The target was a DUF302 domain-containing protein from the Terrabacteria group.

Target sequence: MTLAISTTLHTDRFDEAVERTRAALADEGFGVLTDIDMAATLKAKLGEDMEDYRILGACNPPLAHRAVEVDRQIGLLLPCNVIVRRDPADDATVIVEAMDPQVMVQVTGEAELEPVAADAAARLRAAIAALGD

Starting minibinder sequence: SDTIYDNVRLMASLSPEHERQFDDIFDEWFDKFKKMGKTDDEAERLAKVVAGNVMIPIIVNAN

Predicted starting complex, target first:
């Protein structure tokens, strides 16, 4: 079972990779509501370095609304997280991974979420495919 | 492939309180998934997703 939809980019320009990801998500109706700079957080809290690593919280409002109407508890899984991170073994590789929305069906056990999850997954796959090298 | 939530667990481990919270949520949901018939691998992956999503705002707001 795969919980992530992923691709790789062959680039060392991390900030451009993040902006390309935002644009690809937007083209599929996902706005980015949150943006966590995990590398900066780790450095600030511990003085430790890690690879460039951003967590983007992506939301497609019509799909989110449909999901909440089926099961209010789905908020535990919203927004959909998309990470953009540098490969720690190769500074010219950026990895983009989106959480597969099918996970909402698996967590809740609600079959009525399957159409919403399938729609969200198709759109995220399209966004991620548009990025891939 | 579940790197985001492994990293959230690492972040949680920086605070004993957050580590306990993450592990409590993980254990509760792992048990729920096992009772639903999930394999150990599936239950582990799904429980990390739930615990990670719950803990992200907690860890961020503690900043």
């Amino acid at each position: 079972m795969t919980l992530a939809i992923s691709t790789t980019l062959h680039t060392d320009r991390f900030d451009e990779a993040v902006e390309r990801t935002r644009a690809a998500l937007a083209d599929e109706g996902f706005g980015v509501l949150t943006d966590i700079d995990m590398a900066a957080t780790l450095k600030a809290k511990l003085g430790e370095d890690m690879e460039d690593y951003r967590i983007l919280g992506a939301c497609n409002p019509p799909l989110a609304h449909r999901a909440v109407e089926v099961d209010r508890q789905i908020g535990l899984l919203l927004p959909c997280n998309v990470i953009v991170r540098r490969d720690p073994a190769d500074d010219a590789t950026v990895i983009v991974e989106a959480m597969d929305p099918q996970v909402m069906v698996q967590v809740t056990g609600e079959a009525e979420l399957e159409p919403v999850a399938a729609d969200a997954a198709a759109r995220l796959r399209a966004a991620i495919a548009a990025l891939g090298d | 492939s579940d790197t985001i939530y492994d990293n959230v667990r690492l972040m949680a481990s920086l605070s004993p309180e957050h580590e306990r919270q993450f592990d409590d949520i993980f254990d509760e949901w792992f048990d729920k998934f096992k009772k639903m018939g999930k394999t150990d691998d599936e239950a582990e992956r799904l429980a990390k997703v739930v615990a990670g999503n719950v803990m992200i705002p907690i860890i961020v707001n503690a900043n």

All structures and binding effects described here were computed, and none was measured.

## Mutant 1: position 53

Leucine in place of binder Asn53 led to a large loss of predicted affinity. From helix 3, the asparagine had made hydrogen bonds to target Asn81 and the backbone of target Leu76. Leucine is similar in size but cannot form such bonds, which probably contributed, although the mutant could not be placed reliably on the target. The starting design remained the baseline.

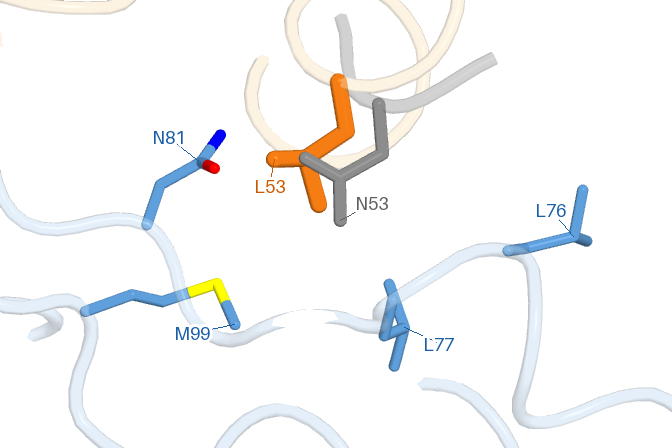
Leucine (orange) in place of binder Asn53 (gray), with target Leu76, Leu77, Asn81 and Met99 (blue). Only one of the repeated predictions is pictured each time, with dashes for its possible hydrogen bonds; only those that persist from model to model count as bonds in the text.

## Mutant 2: positions 5 and 14

Asparagine in place of binder Tyr5, with proline in place of Leu14, seemed not to matter for predicted binding. The tyrosine had only grazed target Asn81 and Met99, and its successor found no lasting partner. Proline kept the contact with target Leu46 and added Lys45. Elsewhere, binder Asn53 traded its hydrogen bond to target Asn81 for contact with Leu77. Neither helix 1 replacement was kept.

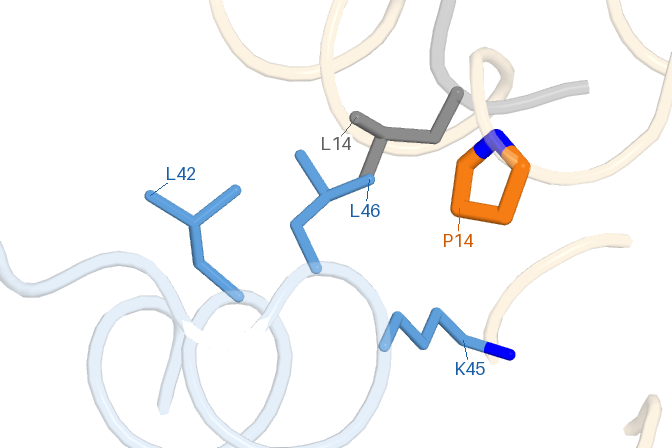
Proline in place of binder Leu14, with target Leu42, Lys45 and Leu46.

## Mutant 3: positions 22 and 33

Valine in place of binder Phe22, with leucine in place of Phe33, was beneficial for modelled binding, and the pair entered the baseline. Within helix 2, position 22 had no persistent target contact before or after, while position 33 stayed against target Val107. Binder Leu10 gained contact with target Leu42, and binder Leu46 with target Val107, although binder Asn53 lost its bond to the target backbone. The smaller side chains may have let the helices settle differently, but their contributions could not be separated.

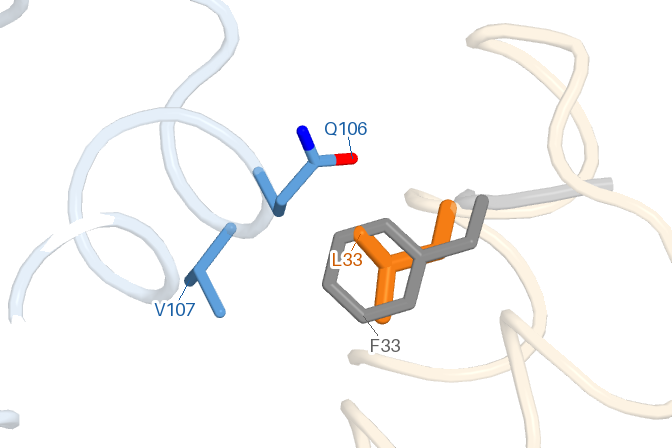
Leucine in place of binder Phe33, with target Gln106 and Val107.

## Mutant 4: position 42

With tyrosine in place of Glu42, the binder was predicted to hold the target about as tightly as before. The helix 3 glutamate had rested against target Met1, and the aromatic ring reached Gln106 as well. The wider contact brought no evident advantage, so glutamate stayed.

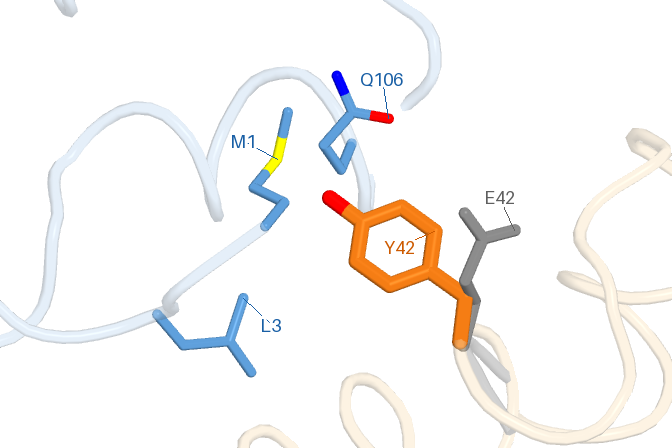
Tyrosine in place of binder Glu42, with target Met1, Leu3 and Gln106.

## Mutant 5: position 4

Alanine in place of binder Ile4 left predicted affinity about level. Isoleucine had extended from helix 1 onto the target's strand residues Ile55 and Ile83. Alanine gave up this hydrophobic packing, but its backbone formed a hydrogen bond to target Tyr53, and binder Arg45 gained contact with target Leu3. These changes may have offset one another. The baseline kept isoleucine.

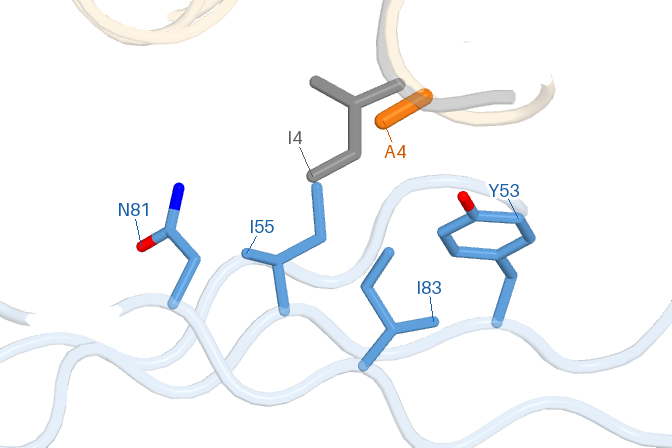
Alanine in place of binder Ile4, with target Tyr53, Ile55, Asn81 and Ile83.

## Mutant 6: positions 45 and 46

Isoleucine in place of binder Arg45, with glutamate in place of Leu46, seemed to hurt computed binding severely, and both were discarded. Isoleucine still touched target Met1 but lost the arginine's hydrogen bond to its backbone. Glutamate retained the leucine's contacts with target Gln106 and Val107 while losing Met1. A carboxylate is costly to withdraw from water beside nonpolar groups, a plausible cause that this paired replacement could not isolate.

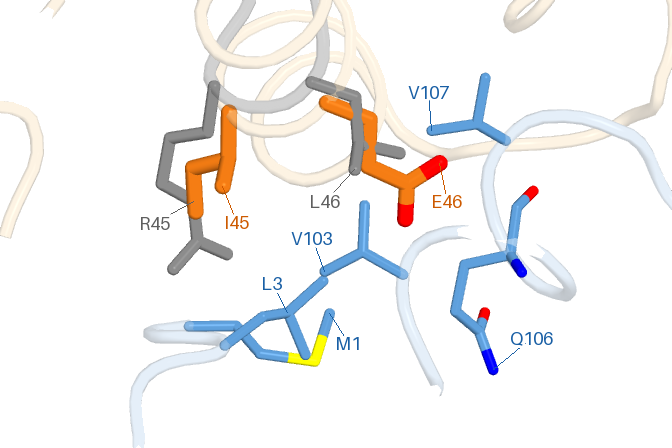
Isoleucine and glutamate in place of binder Arg45 and Leu46, with target Met1, Leu3, Val103, Gln106 and Val107.

## Mutant 7: position 53

For predicted binding, lysine in place of binder Asn53 was beneficial. It preserved the hydrogen bond to target Asn81, added one to the backbone of Pro79, and lay along Leu77 and Leu78. A flexible hydrocarbon stem ending in a hydrogen-bond donor apparently suited this mixed polar and nonpolar site. Binder Ile4 also gained contact with target Met38 and Tyr53. This mutant became the baseline.

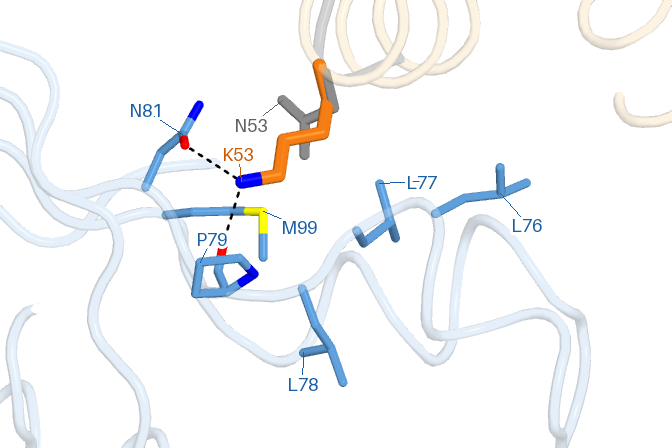
Lysine in place of binder Asn53, with target Leu76, Leu77, Leu78, Pro79, Asn81 and Met99.

## Mutant 8: position 4

With tryptophan in place of Ile4, the binder was expected to bind less tightly. Isoleucine had nestled among target Met38, Tyr53, Ile55 and Ile83, whereas tryptophan met only Ile83. Farther along helix 1, binder Met11 lost target Lys45 and Leu46, suggesting that the bulky indole disturbed the seating of the helix. The replacement was dropped.

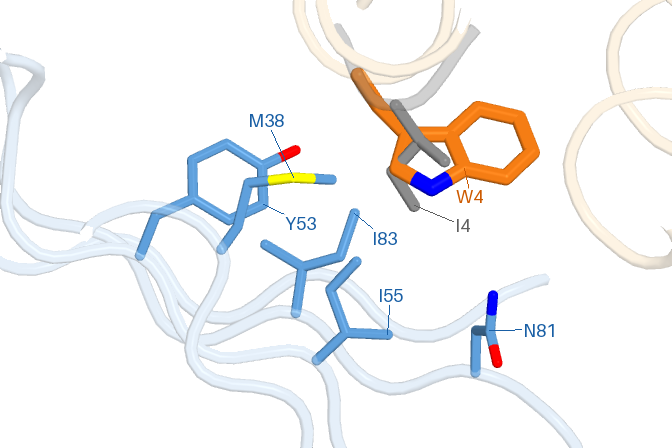
Tryptophan in place of binder Ile4, with target Met38, Tyr53, Ile55, Asn81 and Ile83.

## Mutant 9: positions 7 and 53

Lysine in place of binder Asn7, with tyrosine in place of Lys53, gave a loss of predicted affinity. The new lysine kept target Met38 and added Met50. Tyrosine bonded to the target backbone at Pro79 and Asn81, and gained Met99 while losing Leu78. Meanwhile, binder Ile4 parted from target Met38 and Tyr53, and binder Ile56 from target Ile36. Accommodating the rigid ring may have cost packing elsewhere, but either replacement could have been responsible. Neither was retained.

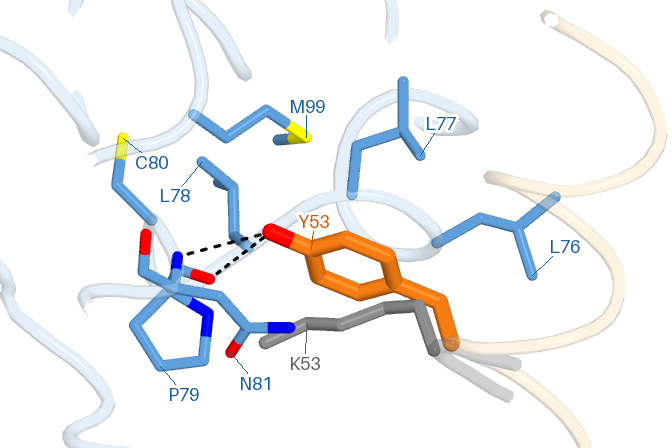
Tyrosine in place of binder Lys53, with target Leu76, Leu77, Leu78, Pro79, Cys80, Asn81 and Met99.

## Mutant 10: positions 32 and 46

Alanine in place of binder Lys32, with glutamate in place of Leu46, seemed to damage modelled binding greatly. The lysine had donated a hydrogen bond to target Gln73, and the leucine had covered target Met1, Gln106 and Val107. No trustworthy bound arrangement emerged, so the new contacts were unknown. Suspicion again fell on glutamate at position 46, though removing the lysine may also have mattered. The baseline stood.

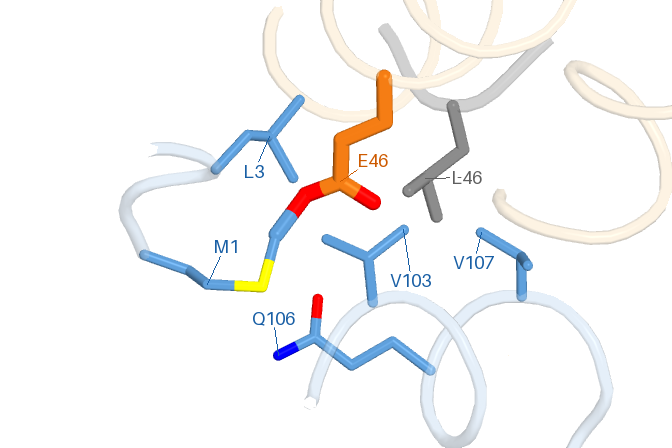
Glutamate in place of binder Leu46, with target Met1, Leu3, Val103, Gln106 and Val107.

## Mutant 11: position 56

Leucine in place of binder Ile56 was favorable for predicted binding and was carried forward. Both isomers reached from helix 3 to target Ile36 and Met38, so the contacts did not explain the gain. Leucine's different branching may have fitted this nonpolar patch better, or its greater helix propensity may have helped.

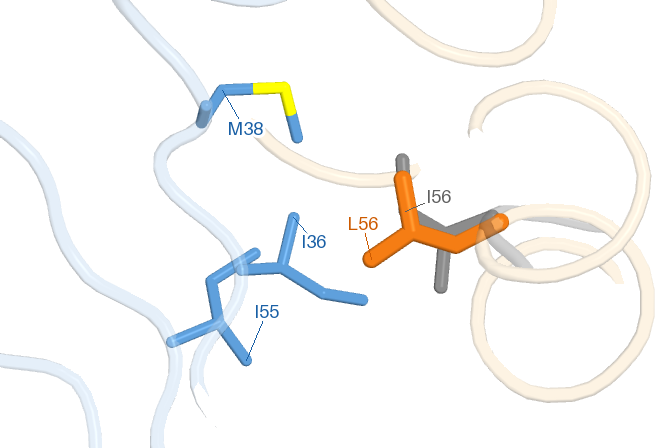
Leucine in place of binder Ile56, with target Ile36, Met38 and Ile55.

## Mutant 12: position 45

With alanine in place of Arg45, the modelled binder appeared to bind about as tightly. Arginine had leaned on target Leu3, which alanine scarcely reached. The long, charged side chain thus looked dispensable, pointing further toward position 46 as the source of the loss in mutant 6. Arginine remained in the baseline.

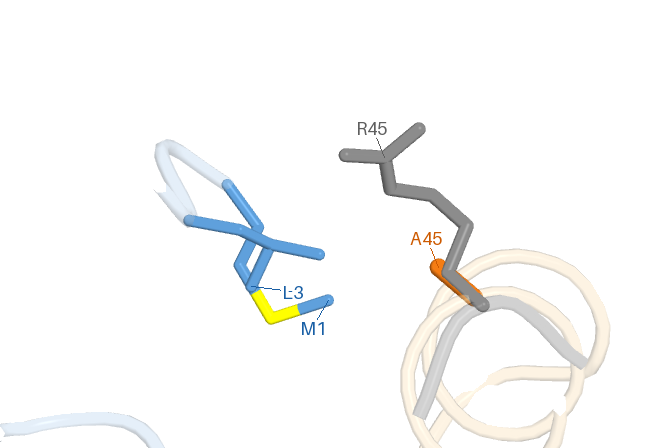
Alanine in place of binder Arg45, with target Met1 and Leu3.

## Mutant 13: position 53

Methionine in place of binder Lys53 lowered predicted affinity and was set aside. Methionine lay against target Leu77 and Met99, but lost Leu78 and the hydrogen bonds to Asn81 and the Pro79 backbone. Taken with the earlier leucine mutant, this suggested that nonpolar packing alone did not satisfy the site.

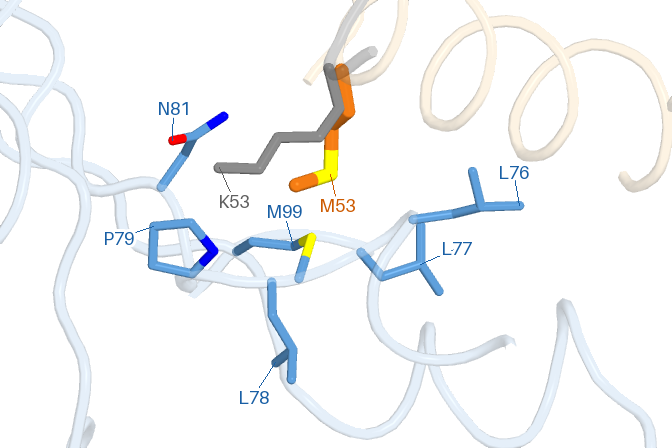
Methionine in place of binder Lys53, with target Leu76, Leu77, Leu78, Pro79, Asn81 and Met99.

## Mutant 14: positions 2, 11 and 53

Arginine in place of binder Asp2, leucine in place of Met11 and asparagine in place of Lys53 together seemed to help predicted binding, and all passed into the baseline. Position 2, previously without a stable partner, bonded through its backbone to target Tyr53. Leucine kept the methionine's contacts with target Thr41, Leu42 and Lys45, and exchanged Leu46 for Met38.

The restored asparagine held only the hydrogen bond to target Asn81. Since lysine had earlier outperformed it, the other replacements may have outweighed a sacrifice here, but no single one could be credited.

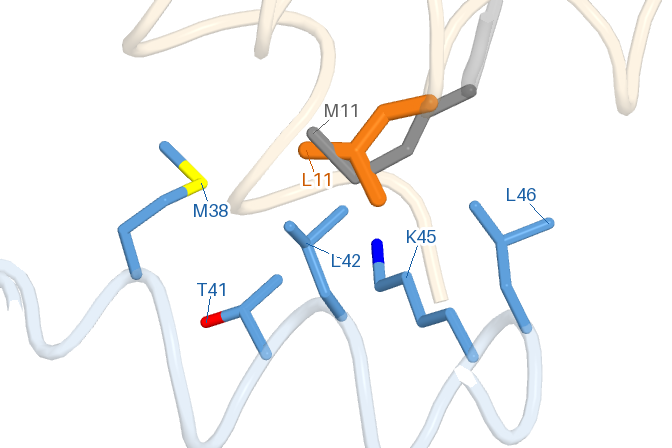
Leucine in place of binder Met11, with target Met38, Thr41, Leu42, Lys45 and Leu46.

## Mutant 15: position 49

For computed binding, arginine in place of binder Val49 was harmful. Valine had lightly brushed a hydrophobic cluster of target Leu3, Leu77, Met99 and Val103. Arginine engaged only Met99, and binder Glu42, Arg45 and Leu46 lost interactions with target Met1. A long, charged group probably fitted this space poorly and displaced the adjoining part of helix 3. Valine was kept.

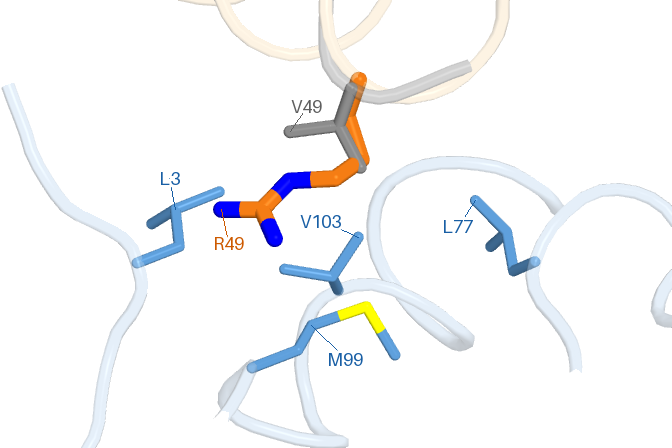
Arginine in place of binder Val49, with target Leu3, Leu77, Met99 and Val103.

## Mutant 16: positions 2, 11 and 46

With lysine in place of Arg2, methionine in place of Leu11 and lysine in place of Leu46, the binder was predicted to bind far less tightly. Positions 2 and 11 kept their partners. Binder Lys46 stayed against target Gln106 and Val107, even forming a hydrogen bond to the former, but lost target Met1, as did binder Glu42 and Arg45. Charge at position 46 was again the likeliest cause, though it was never tested alone. The baseline was unchanged.

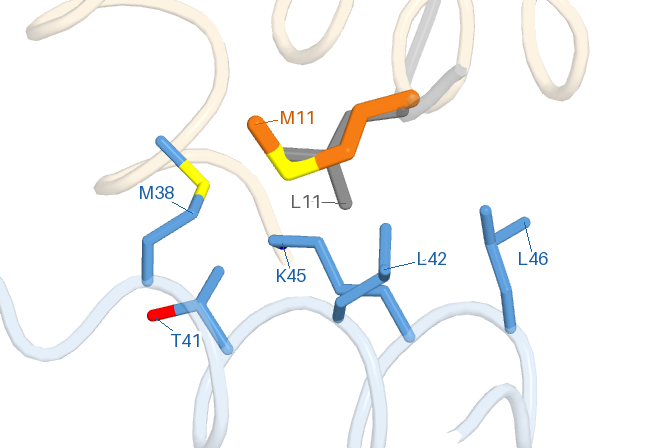
Methionine in place of binder Leu11, with target Met38, Thr41, Leu42, Lys45 and Leu46.

## Mutant 17: position 14

Glutamine in place of binder Leu14 gave rough parity in predicted affinity and was not adopted. It kept contact with target Leu46 but lost Lys45, while binder Leu11 also reached target Leu46. As with proline earlier, the position appeared tolerant of quite different chemistry.

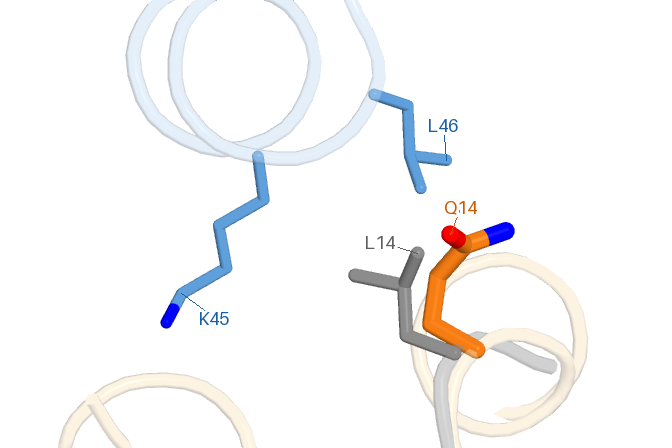
Glutamine in place of binder Leu14, with target Lys45 and Leu46.

## The resulting design

Mutant 14 ranked highest overall, with a confidently modelled interface and far better predicted binding than the start. It carried arginine in place of Asp2, valine in place of Phe22, and leucine in place of each of Met11, Phe33 and Ile56.

Final sequence: SRTIYDNVRLLASLSPEHERQVDDIFDEWFDKLKKMGKTDDEAERLAKVVAGNVMLPIIVNAN

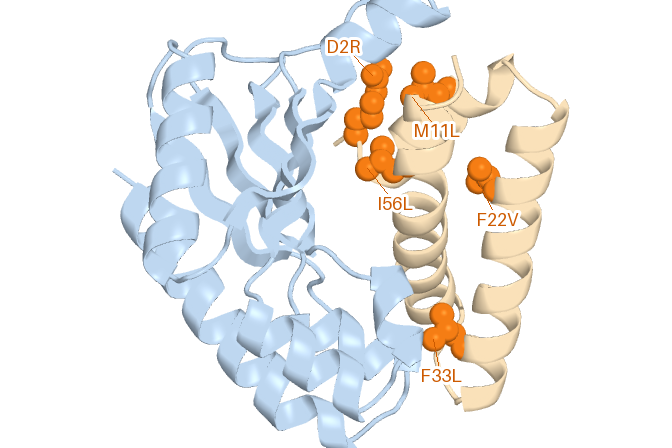
The final complex, with the target pale blue, the binder pale orange and side chains that differ from the start as orange spheres.

## What the predictions favored

The predictions favored moderately sized aliphatic side chains across much of the interface. Binder Ile4 lay on target Ile55, Asn81 and Ile83; binder Leu11 on the target helix spanning Met38 to Lys45; and binder Leu56 on target Ile36 and Ile55. Binder Trp29, Leu33, Leu46 and Val50 gathered around target Val107, with that same Leu46 also bridging to target Met1.

Amid this packing, binder position 53 was best served by a hydrogen-bond donor facing target Asn81. Lysine won the direct comparison, although the best design carried asparagine. Binder positions 14, 42 and 45 each accepted a different side chain with little predicted effect.

The predictions argued against a purely nonpolar residue at binder position 53, the bulk of tryptophan at position 4 and arginine at position 49. They also suggested keeping position 46 hydrophobic, since every mutant with a charge of either sign there, always alongside other replacements, suffered a large predicted loss.